Scientist: The target is a sigma-70 family RNA polymerase sigma factor from Bacteroidales.

Target sequence: MTDQEKISSLIAHDPKVTAQFFFKDCRPLFLSVIRRVFGTQIVDYDEIISEIYILLMENDAKKLRSFKFESTLYQWLKTIAIRHCLLLKSKAKVIDDESQEPLNNSQRELSSAESAQARMDMETLLRQMKNQRYALVIRLLMIEDRTPEEVAQQLCVTVDNLYNIKRRAIQALTEVALKDKKHYER

Starting minibinder: MTPKEKLELILELVVEAGKYKHLPPEYLRIIVRKLVKTKLRYYFGDNFSEETIEEISEIVMEILKE

Structure prediction before any mutation:
């Protein structure tokens, strides 16, 4: 595959190209960069590689779309990895002075208002659920903080069956929340 | 963290992690784990355990698989 084909496939979320090229073929490159920057420091290699992937793909793959083909894709990814690792290393030196700062600067900083707008009103979502048994399970277990044994007894089911109902209920609530969030974003 | 806070966090994470659902589970789990850690740090600083990260990651993974 050409570098152009690799870029197009990554942007298109091709699972085979993404897994093989980024996570397998490029792994030696990423490990080499990490070891060079951090030396003998103990770091989570998988976490750093995941951060690089997220960086490339966030904002509709803005970073990845910015590749100008003035180098090989491999060399460009090496540069991205080096800059990311150097940024991480510089933040580690500052953490003691910045203990009051909860945000990591590797992400776009969110204002408190933006974070509040991203949260959803749980009670409104529960009322929007079509399956009221699911809504009841979420209320009893997640809002009222009742034990699984108490809730299972109230609903006349086994605890194992209750956990299956809870899983389905959370999935259904998530589907409601995704639709409601899209509505708010207009 | 309260059960309500955990549920709200899970819902936000499912939205964010859903962008990576194209990945095979082994790599998706790594991405999900990173996203969970970042979100927990944003809301709670370093005041959370590895067990909390793993618990929330597993819930998000189960939701994304279905």
């Amino acid at each position: 595959m050409t570098d152009q084909e690799k870029i197009s496939s990554l942007i298109a979320h091709d699972p085979k190209v993404t897994a093989q090229f980024f996570f397998k073929d490029c792994r030696p490159l990423f490990l080499s960069v990490i070891r060079r920057v951090f030396g003998t420091q103990i770091v989570d290699y998988d976490e750093i590689i995941s951060e690089i992937y997220i960086l490339l793909m966030e904002n509709d793959a803005k970073k990845l779309r910015s590749f100008k083909f003035e180098s090989t894709l491999y060399q460009w990814l090496k540069t991205i990895a080096i800059r990311h690792c150097l940024l991480l290393k510089s933040k580690a030196k500052v953490i003691d002075d910045e203990s009051q700062e909860p945000l990591n600067n590797s992400q776009r900083e969110l204002s408190s208002a933006e974070s509040a707008q991203a949260r959803m009103d749980m009670e409104t979502l529960l009322r929007q659920m079509k399956n009221q048994r699911y809504a009841l399970v979420i209320r009893l277990l997640m809002i009222e903080d009742r034990t699984p044994e108490e809730v299972a007894q109230q609903l006349c089911v086994t605890v194992d069956n209750l956990y299956n109902i809870k899983r389905r209920a959370i999935q259904a609530l998530t589907e409601v929340a995704l639709k409601d969030k899209k509505h708010y974003e207009r | 963290m309260t059960p309500k806070e955990k549920l709200e966090l899970i819902l936000e994470l499912v939205v964010e992690a859903g962008k990576y659902k194209h990945l095979p589970p082994e790599y998706l789990r790594i991405i999900v784990r990173k996203l969970v850690k970042t979100k927990l740090r944003y809301y709670f600083g370093d005041n959370f355990s590895e067990e909390t990260i793993e618990e929330i990651s597993e819930i998000v993974m189960e939701i994304l698989k279905e």

Colleague: All structures and binding effects here are computed rather than measured, and may be mistaken.

Scientist: With the starting design as the reference, the first mutation is H22V. The binder's loop residue His22 touches target His13 and hydrogen-bonds to target Tyr53. What happens?

Colleague: It is expected to reduce affinity sharply. The binder can no longer be placed reliably, perhaps because valine offers neither a ring nor a hydrogen-bonding side chain.

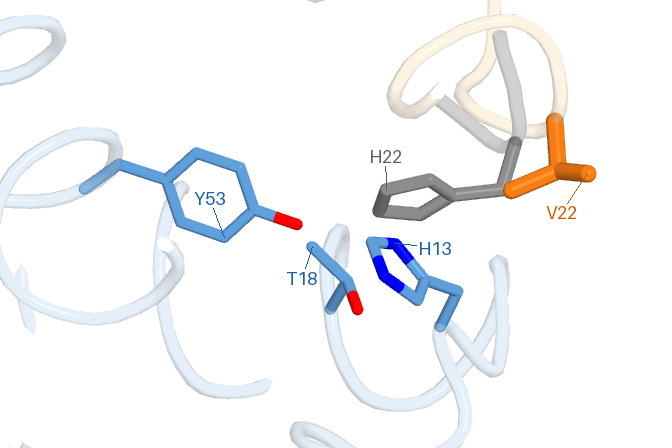
H22V, with the old side chain gray, the new one orange, and target His13, Thr18 and Tyr53 blue. The close-ups each come from a single predicted structure, whose polar contacts are dashed; the description keeps to bonds found in a majority of the models.

Scientist: What about E66Q? The binder's terminal glutamate forms a salt bridge with target Arg167.

Colleague: The predicted effect is positive, and this becomes the reference. Gln66 rests against Arg167 while binder Glu62 takes over the salt bridge, so one acid there may suffice.

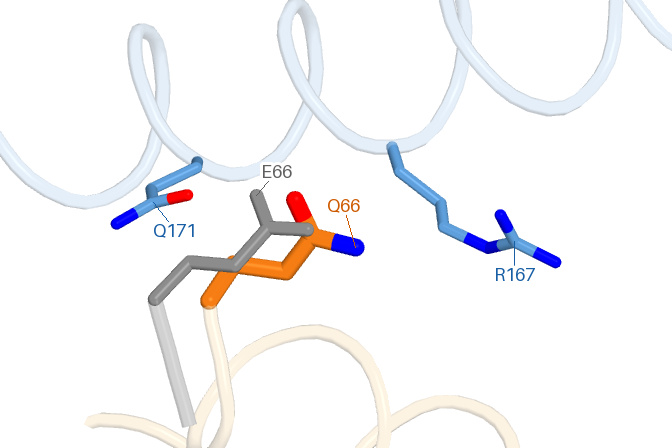
E66Q beside target Arg167 and Gln171.

Scientist: And Y27N, in helix 2, where tyrosine lies against target Ala19, Phe23 and Lys24?

Colleague: That is computed to be unfavorable. Asparagine keeps only Phe23, and the binder shifts. A small polar side chain probably cannot cover this largely nonpolar patch.

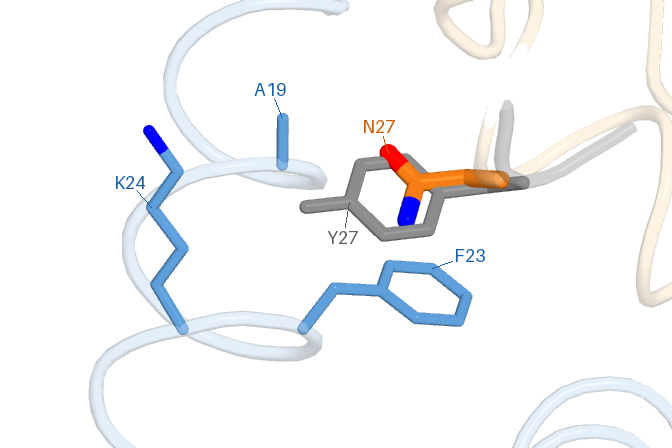
Y27N near target Ala19, Phe23 and Lys24.

Scientist: How does H22Y fare, replacing the histidine that meets target His13 and Tyr53?

Colleague: It is expected to enhance affinity greatly and is carried forward. Tyr22 keeps the same contact and hydrogen bond. Its larger ring may fit better, but the contacts alone don't explain the gain.

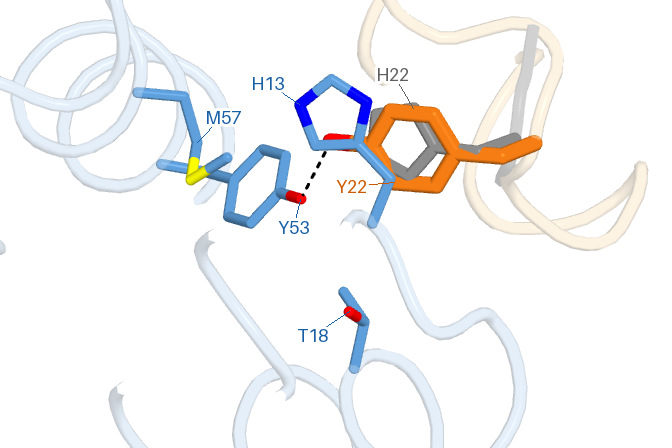
H22Y among target His13, Thr18, Tyr53 and Met57.

Scientist: In helix 2, Ile31 sits against target Ser50, Tyr53 and Ile54. What does I31W do?

Colleague: The predicted effect is strongly negative, and no dependable bound arrangement emerges. Tryptophan is probably too bulky for the space against that target helix.

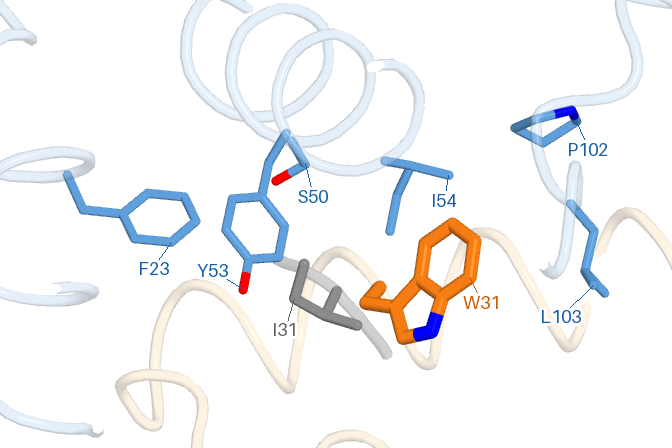
I31W with target Phe23, Ser50, Tyr53 and Ile54.

Scientist: What about L7Y, in helix 1? The leucine touches target Met122 and Met142.

Colleague: It is expected to reduce affinity. Tyr7 retains only Met142, the binder moves, and its Glu62 loses the bridge to target Arg167. This hydrophobic site may not accommodate a large ring with a hydroxyl.

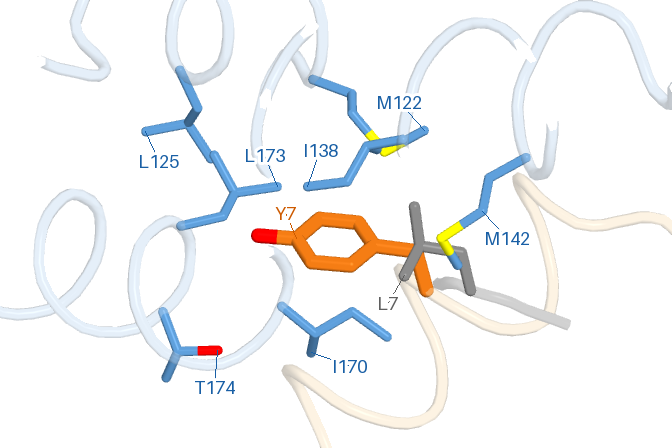
L7Y near target Met122, Met142 and Ile170.

Scientist: Next come Y22H and Y27K together. Binder Tyr22 meets target His13 and Tyr53, while binder Tyr27 covers target Ala19 and Phe23.

Colleague: The pair is computed to be highly unfavorable. His22 keeps both partners and adds target Thr18, but Lys27 loses Ala19 and sits near target Arg27, and the binder shifts. Charge repulsion may contribute, though this round doesn't separate the mutations.

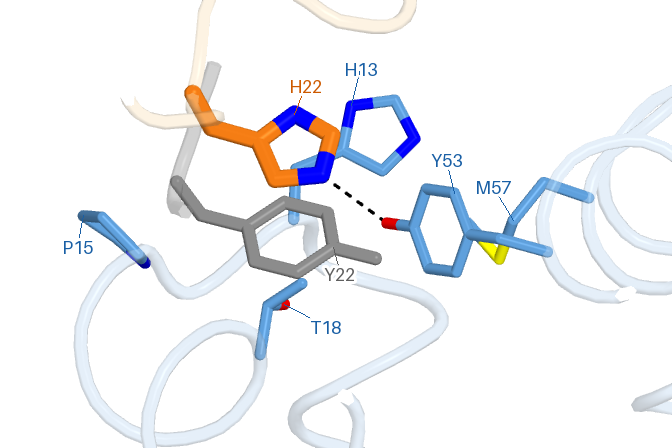
Y22H with target His13, Thr18 and Tyr53.

Scientist: And I63L, in helix 3, where isoleucine only grazes target Ile170?

Colleague: The predicted effect is positive, giving a new reference. Leu63 settles against target Ile170 and Gln171, and binder Val15 gains target Ala177, although the binder's Glu62 salt bridge goes. Leucine's different branching probably suits this surface.

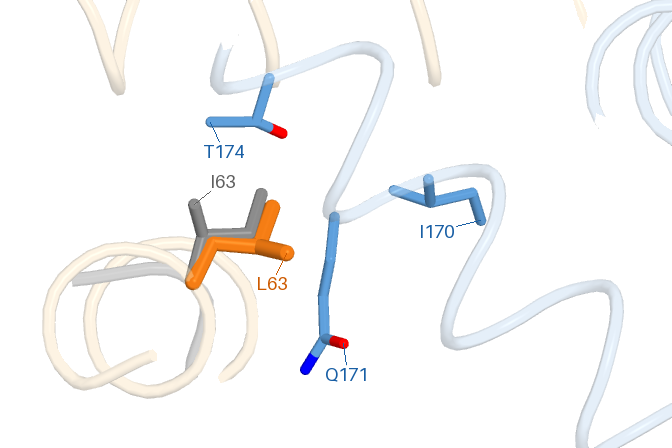
I63L beside target Ile170, Gln171 and Thr174.

Scientist: Binder Ile30, in helix 2, touches target Asp46. What does I30M change?

Colleague: Predicted affinity is about the same, so the reference stays. Met30 adds target Phe23 and a backbone hydrogen bond to target Ser50, and salt bridges form nearby. Extra contacts need not mean a gain.

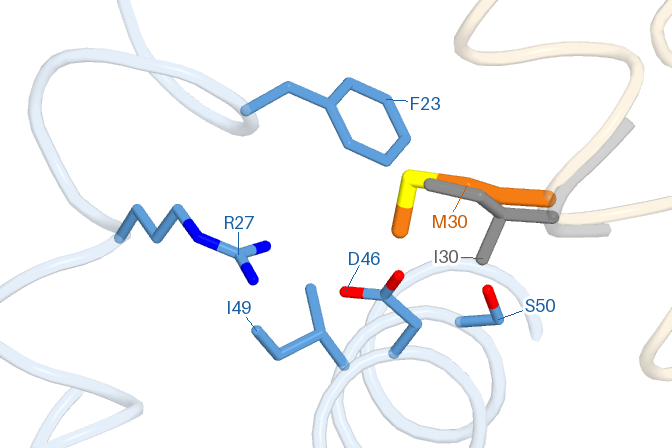
I30M near target Phe23, Asp46 and Ser50.

Scientist: What about K34R with L63K? Binder Lys34 touches target Ser50 and bridges to Glu47 and Glu51, while binder Leu63 meets target Ile170 and Gln171.

Colleague: Together they are expected to reduce affinity. Arg34 preserves the lysine's contacts, but Lys63 finds no lasting partner, and the binder shifts, loosening the start of helix 1. Losing the nonpolar leucine is the likelier cause, though neither mutation is isolated.

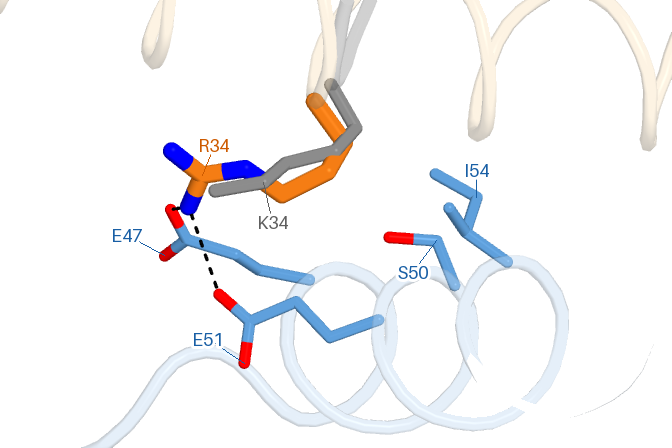
K34R with target Glu47, Ser50 and Glu51.

Scientist: And I53V? The binder's Ile53, in helix 3, has no stable target contact.

Colleague: It is computed to be neutral and isn't kept. Valine also stays off the target, which probably explains the tolerance.

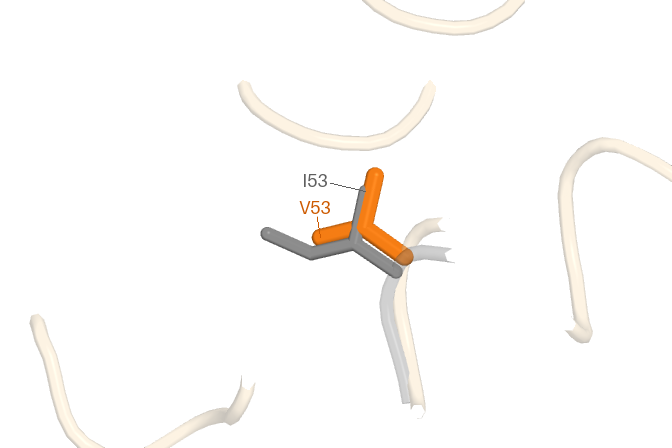
I53V, with no target residue close enough to draw.

Scientist: How about L11V with V14K, in helix 1? Leu11 touches target Met120, Met122, Leu173 and Thr174; binder Val14 touches target Thr174 and Leu178.

Colleague: The predicted effect is negative. Neither new residue holds a contact. Valine may be too short at 11, and lysine too polar at 14, but their shares are unknown.

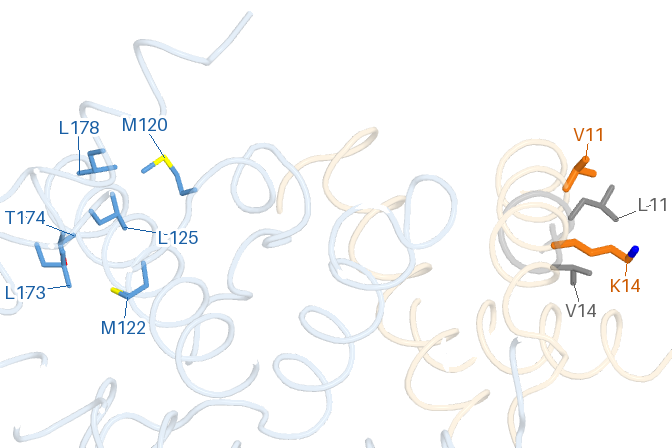
L11V and V14K near target Met122, Leu173, Thr174 and Leu178.

Scientist: On the same helix, Val15 lies against target Ala177 and Leu178. What does V15N do?

Colleague: It is computed to be unfavorable. Asn15 loses both contacts, and the binder shifts, its Pro3 and Lys4 parting from target Met142. An amide probably suits this nonpolar spot poorly.

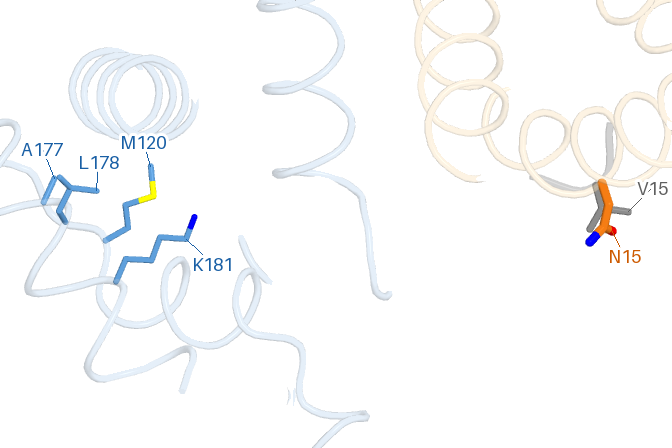
V15N beside target Ala177, Leu178 and Lys181.

Scientist: And E12Q, where the helix 1 glutamate touches target Arg119?

Colleague: Expected affinity hardly changes, and Glu12 stays. Glutamine makes no persistent contact, suggesting that this interaction contributes little.

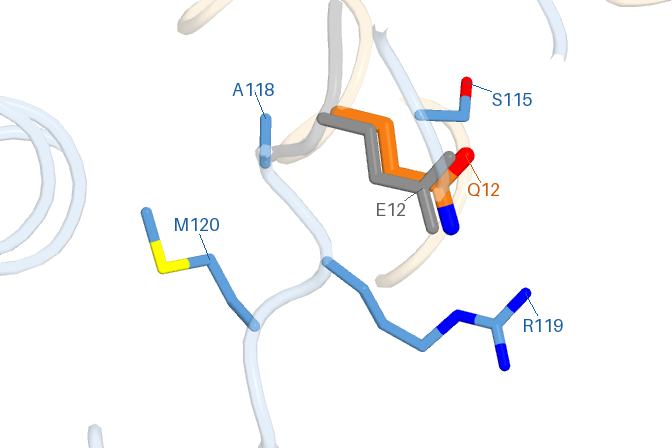
E12Q near target Ser115 and Arg119.

Scientist: What about E8Q with I30M? Binder Glu8, in helix 1, brushes target Arg119 and Met122, and binder Ile30 touches target Asp46.

Colleague: The pair is expected to enhance affinity and becomes the reference. Gln8 rests on Met122. Met30 reaches target Phe23, Asp46 and Ile49, with a backbone hydrogen bond to Ser50. Binder Lys37 and Arg41 gain bridges to target Asp44 and Glu47, respectively. Since I30M alone is neutral, E8Q probably matters, by itself or in combination, perhaps by removing a charge beside Met122.

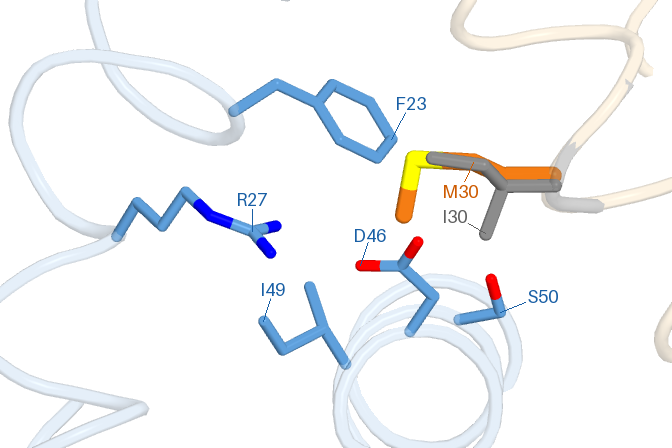
I30M among target Phe23, Asp46, Ile49 and Ser50.

Scientist: Next is L7I with Y22K. Binder Leu7 touches target Met122, Met142 and Ile170, and binder Tyr22 meets target His13 and Tyr53.

Colleague: The predicted effect is negative. Ile7 loses Ile170, while Lys22 trades both partners, hydrogen bond included, for target Pro15. Either loss could be responsible.

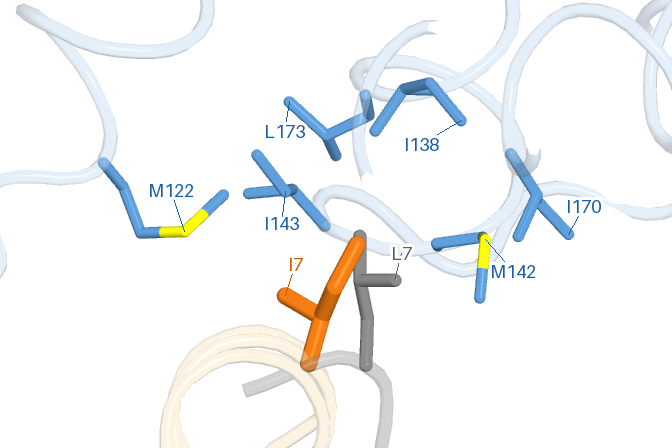
L7I near target Met122, Met142 and Ile170.

Scientist: And Y22H alone? The tyrosine still touches target His13 and hydrogen-bonds to Tyr53.

Colleague: It is computed to be roughly neutral, so Tyr22 stays. Histidine keeps both interactions. Tyrosine's large earlier advantage may depend on the surrounding sequence; the contacts don't explain the difference.

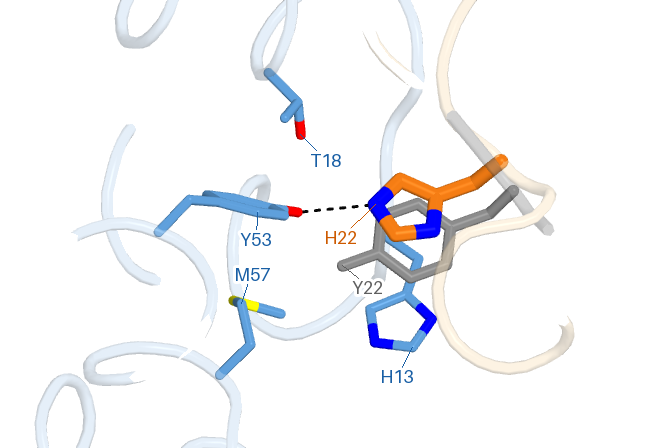
Y22H among target His13, Thr18, Tyr53 and Met57.

Scientist: Which design is best overall?

Colleague: The one carrying E8Q, H22Y, I30M, I63L and E66Q. It is predicted to bind far better than the start, with a confidently modelled interface.

Final sequence: MTPKEKLQLILELVVEAGKYKYLPPEYLRMIVRKLVKTKLRYYFGDNFSEETIEEISEIVMELLKQ

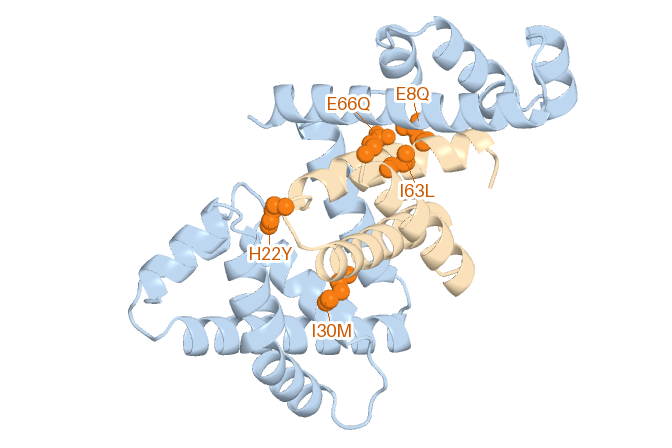
The final complex, with the target pale blue, the binder pale orange and the changed side chains as orange spheres.

Scientist: What does this target want from a binder?

Colleague: The predictions favor aliphatic side chains at binder positions 7, 11, 14, 15 and 63, facing target Met122, Met142 and the helix from Ile170 to Leu178. Leucine suits 7, 11 and 63, and valine suits 14 and 15.

On the other target patch, they favor a hydrogen-bonding ring, tyrosine or histidine, at binder position 22, tyrosine at 27 over target Phe23, and a compact isoleucine at 31. Binder Lys34, Lys37 and Arg41 complement target Asp44, Glu47 and Glu51, although their charges are never removed to test their importance. Binder Gln8 and Met30 are favored as a pair.

The predictions argue against bulky aromatics at 7 and 31, valine at 22, and asparagine at 15 and 27. Lysine at 14, 22, 27 or 63 also looks unfavorable, though that evidence comes only from paired mutations.